# A nanobody against an LprI-like domain, variant by variant

An aspartate in a surface loop is the most distinctive residue of this site, ringed by four nanobody side chains. It belongs to a lysozyme inhibitor LprI-like N-terminal domain-containing protein from Paracoccaceae.

Target: MMRYPLLALLLLSAPLAAQEASVEPGAVEACFDATARGEGTPDCVGNAASACSSAQEQPDTTFAISQCMMAETNDWDSLLNREYQKTRDAFSDQPGLADALLTAQRAWIAFRDADCTLAYDRYGDGSMRVISAADCRMRHTAQRTFQLRDLQGF

Starting nanobody: EVQLLESGGGEVQPGGSLRLSCAASGFTVSGIVTSWYRQAPGKQREWVSHILFGGNTAYAESVKGRFTISRDNAKNTLYLQMSSLRAEDTAVYYCARLEDRYGKEAKVWGQGTLVTVKP

All structures and outcomes here are computed, not measured, with each change judged by how a structure prediction rates the interface. Numbering is sequential along each chain, not by an antibody scheme.

That aspartate, target D60, hydrogen bonds with binder S35, Y37 and H50 and forms a salt bridge with K107. Binder V33, L52 and F53 cover a hydrophobic patch around target I65 and M128, while CDR3 reaches target T61, T62 and S127. Each variant is built on and compared with the incumbent, the best design so far.

## H50L and K107N

H50L with K107N ranks far lower. Both original residues engage target D60, and the variant has no reliable pose. Losing a hydrogen bond and a salt bridge to one carboxylate is a plausible cause, though the two changes cannot be separated.

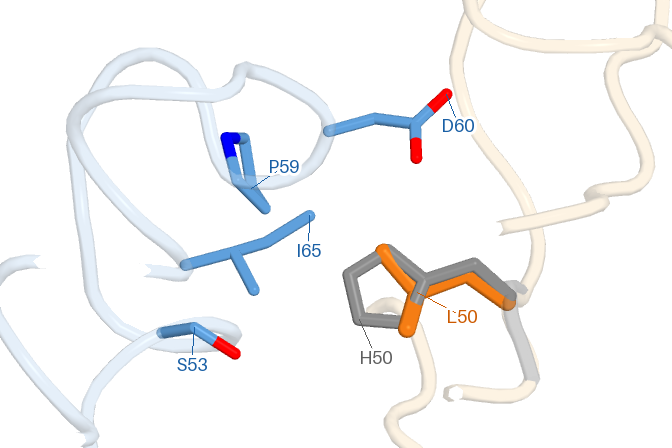
H50L laid onto the incumbent's pose near target S53, P59, D60 and I65, with the old side chain gray, the new one orange and target residues blue. Each close-up shows one of several predicted models, with close polar atoms joined by dashes; the discussion ignores those that don't recur across predictions.

## R101K

R101K is predicted to improve binding and is carried forward. Neither arginine nor lysine at this CDR3 position touches the target consistently, so the contacts do not explain the gain.

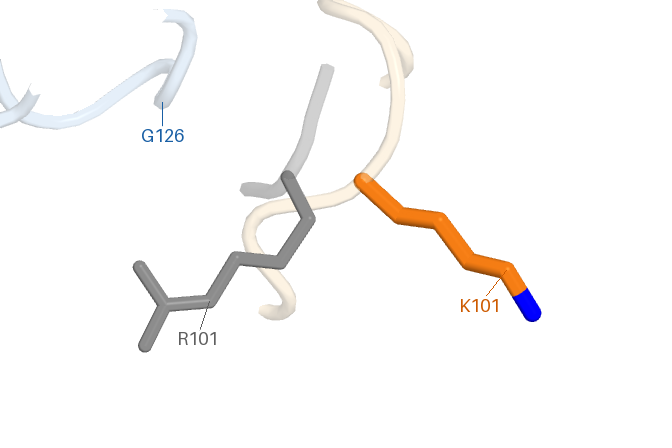
R101K near target G126.

## E105N

E105N leaves the ranking essentially unchanged, and E105 stays. The glutamate lies against target T61 and T62, hydrogen bonding to both the backbone and side chain of T62. Asparagine keeps the T61 contact and the backbone bond, suggesting that a neutral polar group can serve here.

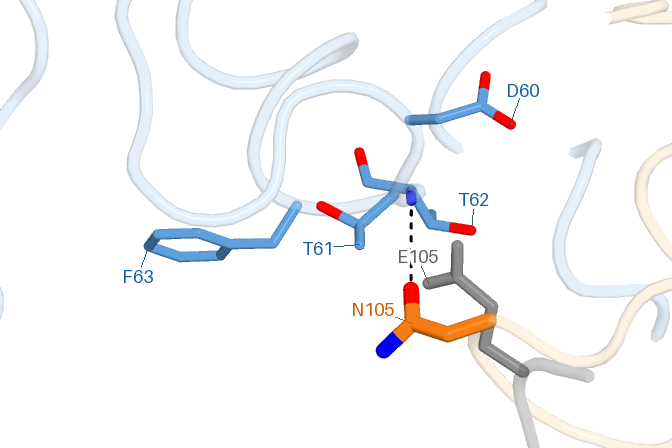
E105N beside target T61 and T62.

## A58Y and E105R

With A58Y and E105R, the modelled interface deteriorates sharply. No dependable pose emerges. Tyrosine may be too large where binder A58 meets target S50, and arginine may suit T62 poorly, since it cannot accept hydrogen bonds as glutamate does. Either could be responsible.

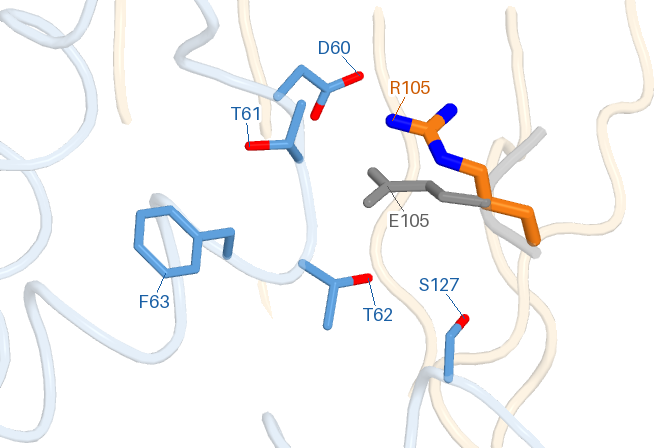
E105R laid onto the incumbent's pose near target T61, T62 and S127.

## V33M and E105L

Combining V33M and E105L is predicted to weaken binding greatly. Again the placement is uncertain. Methionine might crowd target I65, which the valine touches, while a leucine side chain cannot reproduce the hydrogen bonds to target T62.

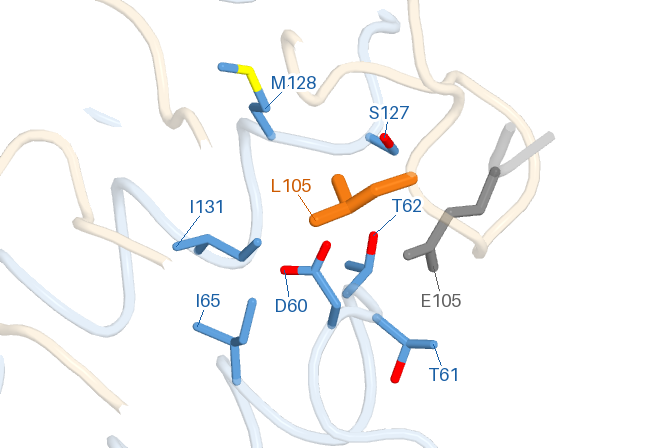
E105L with target T61, T62, I65 and M128.

## G31Q and G54S

The G31Q and G54S variant ranks about level with the incumbent and is not kept. Binder residue 31 bonds to target Y123 through its backbone, which glutamine does too. Serine turns a glancing contact with target R139 into a hydrogen bond without evident benefit, perhaps because water competes for these groups.

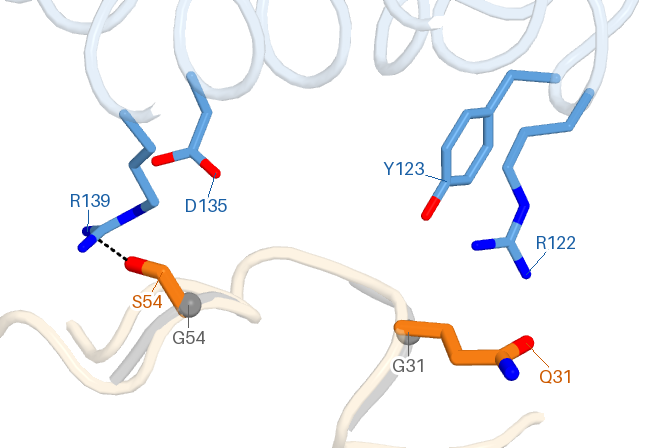
G31Q and G54S with target R122, Y123, D135 and R139.

## V33H and D100T

V33H with D100T is predicted to impair binding. Histidine trades valine's contact with target I65 for a hydrogen bond to D60, while binder H50 stops packing against that aspartate. Threonine touches target M128 but gives up the G126 contact and the bond to the S127 backbone. Another partner for D60 apparently cannot offset these losses.

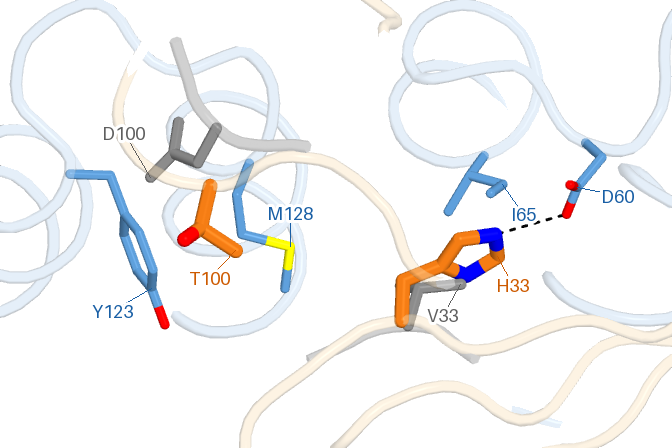
D100T and V33H near target D60, I65, Y123 and M128, with the old binder laid onto the new pose.

## Y102P and E105D

Y102P with E105D ranks far higher, and both changes enter the incumbent. Proline rests against target D125, where tyrosine had no stable contact, and aspartate keeps glutamate's contacts with target T61 and T62 on a shorter side chain. Nearby, binder D100 gains packing against target M128 and a bond to its backbone, and the backbone of binder K104 bonds to target S127.

Proline restricts the backbone and aspartate has less freedom than glutamate, so the pair may settle CDR3 against the target. Neither can be credited alone.

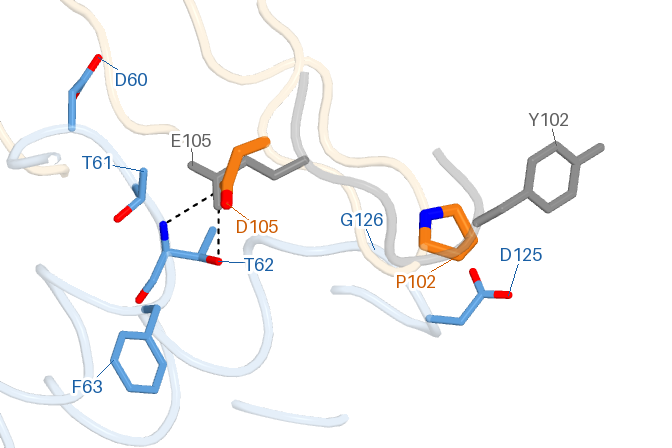
E105D and Y102P with target T61, T62, D125 and G126.

## F53P and K104S

The modelled interface improves with F53P and K104S, and both are kept. Phenylalanine touches target M128, I131, S132 and D135, whereas proline retains only M128. Serine preserves the backbone bond from position 104 to target S127. The backbone of binder K101 now bonds to S127 too, although binder D105 loses its packing against target T62. Better loop geometry may outweigh the lost contacts, but which change helps is unresolved.

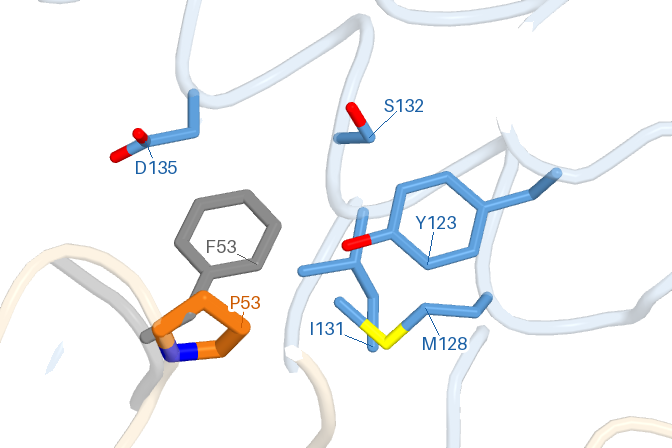
F53P with target M128, I131, S132 and D135.

## V29L and G31E

V29L and G31E make no appreciable difference to predicted binding, so the incumbent stands. Neither residue at binder position 29 engages the target steadily. Glutamate keeps the backbone bond to target Y123 and adds a salt bridge to R122, whose benefit may be cancelled by the cost of desolvating the charges.

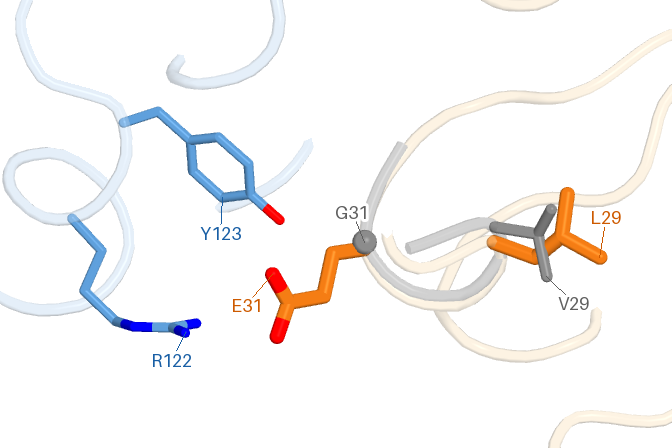
G31E and V29L with target R122 and Y123.

## G31A and S35M

With G31A and S35M the ranking hardly moves, and neither is retained. Alanine preserves the backbone bond to target Y123. Methionine only grazes target D60, losing serine's hydrogen bond, while binder H50 loses its D60 contacts and V33 leaves target I65. The contacts do not explain why this costs so little.

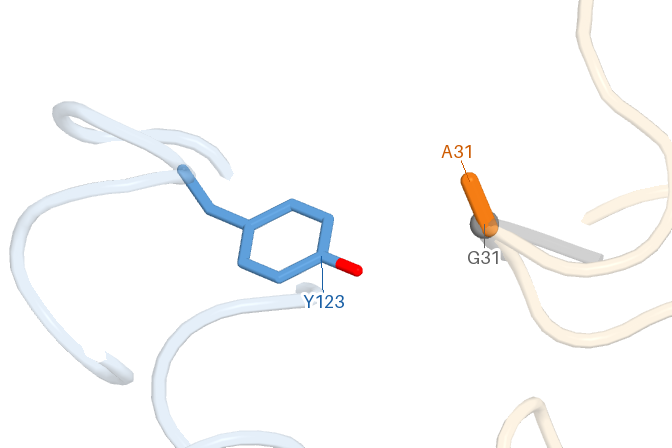
G31A beside target Y123.

## S104V and D105I

Predicted binding is much weaker with S104V and D105I. Neither new residue holds a contact, so their predecessors' bonds to target S127 and T62 disappear. Binder D100 also loses its bonds to the target backbone at S127 and M128, and a new backbone bond from binder E99 to S127 does not compensate. The branched hydrophobic pair seems to displace much of CDR3.

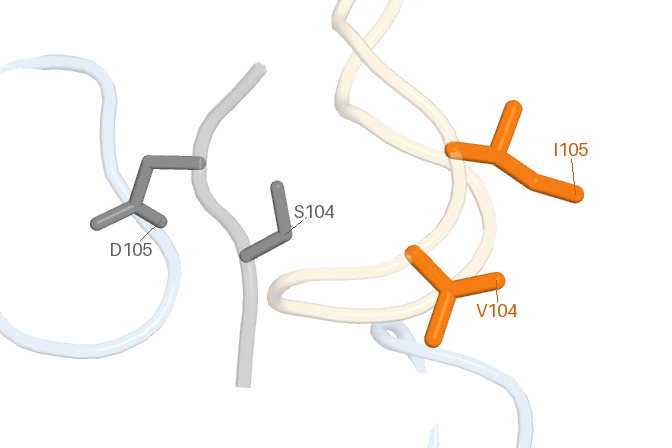
D105I and S104V, with the old binder laid onto the new pose and no target residue close enough to draw.

## G31Y

G31Y ranks alongside the incumbent, which keeps its glycine. The backbone bond to target Y123 persists, as with glutamine, glutamate and alanine, so the side chain appears to matter little.

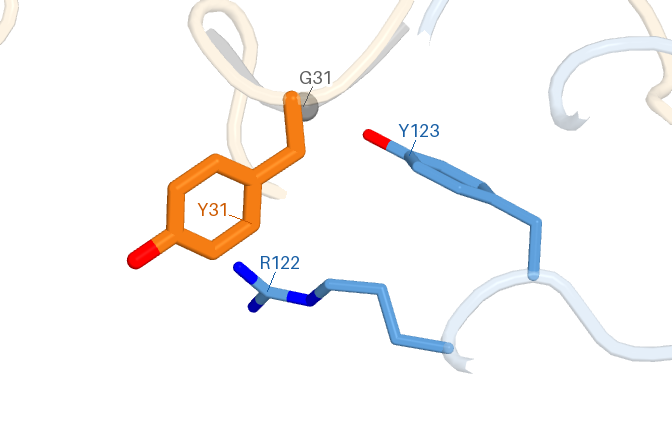
G31Y near target R122 and Y123.

## H50N and D105K

H50N with D105K falls far below the incumbent. Asparagine only brushes target P59, D60 and I65, and both positions 50 and 35 of the binder lose their bonds to D60. Lysine abandons target T61 and T62, while binder D100 loses its hold on G126 and S127. Binder E99 again bonds to S127 through its backbone. Several regions suffer at once, so the blame cannot be apportioned.

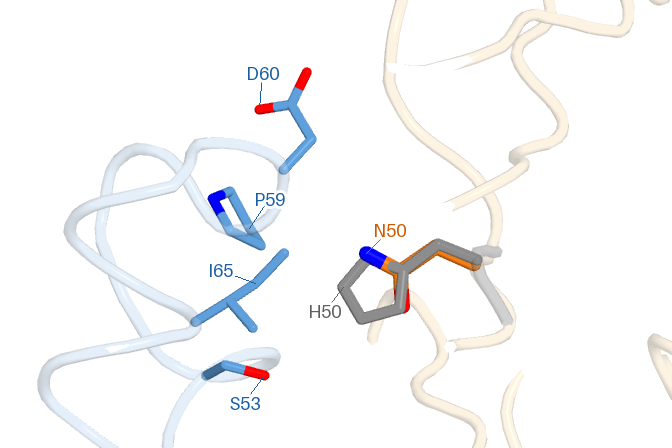
H50N with target S53, P59, D60 and I65.

## D100L

D100L ranks lower. Leucine still touches target M128, but loses the G126 contact and the hydrogen bonds to the S127 and M128 backbone. A backbone bond to S127 also passes from binder K101 to E99. This single change suggests that the site favors a carboxylate able to accept bonds from backbone amides, consistent with the variant carrying D100T.

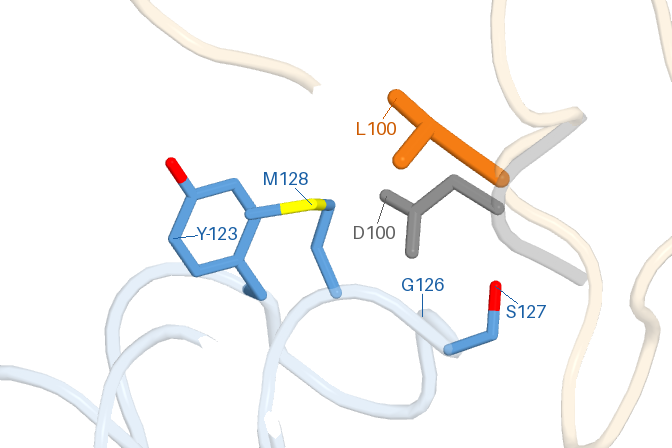
D100L with target Y123, G126, S127 and M128.

## Y59F

Y59F is predicted to be roughly neutral and is not adopted. Either ring only skims target S54, so the hydroxyl probably contributes little.

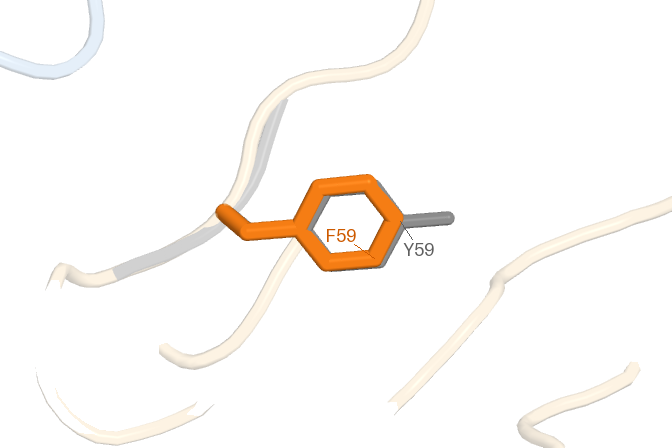
Y59F, with no target residue close enough to draw.

## What this target wants

The best design carries F53P, R101K, Y102P, K104S and E105D. It ranks far higher than the start, and its interface is predicted with confidence.

Final nanobody: EVQLLESGGGEVQPGGSLRLSCAASGFTVSGIVTSWYRQAPGKQREWVSHILPGGNTAYAESVKGRFTISRDNAKNTLYLQMSSLRAEDTAVYYCARLEDKPGSDAKVWGQGTLVTVKP

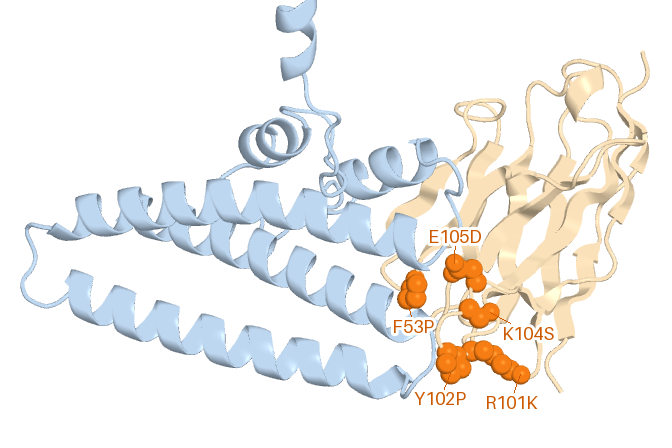
The final complex, with the target pale blue, the binder pale orange and side chains that differ from the start as orange spheres.

The predictions favor polar partners around target D60, supplied by binder S35, Y37, H50 and K107. Methionine is tolerated at 35, but both variants replacing H50 rank far lower, each with a second change. Nonpolar binder residues V33, L52, P53 and L98 cover target I65 and M128. Binder W47 lies against target S54, P59 and D60, and N56 bonds to V45, N47 and R139, though neither is varied.

In CDR3, the predictions favor aspartate at 100 against the target's S127 and M128 backbone, lysine over arginine at 101, and a hydrogen bond acceptor at 105 facing target T62. P102 paired with D105 gives the largest gain, and P53 paired with S104 adds to it.

They disfavor leucine at 100, and every variant with a hydrophobic or positive residue at 105 ranks far lower, although always with another change present. Extra polar contacts from binder positions 31 and 54 bring no evident predicted gain.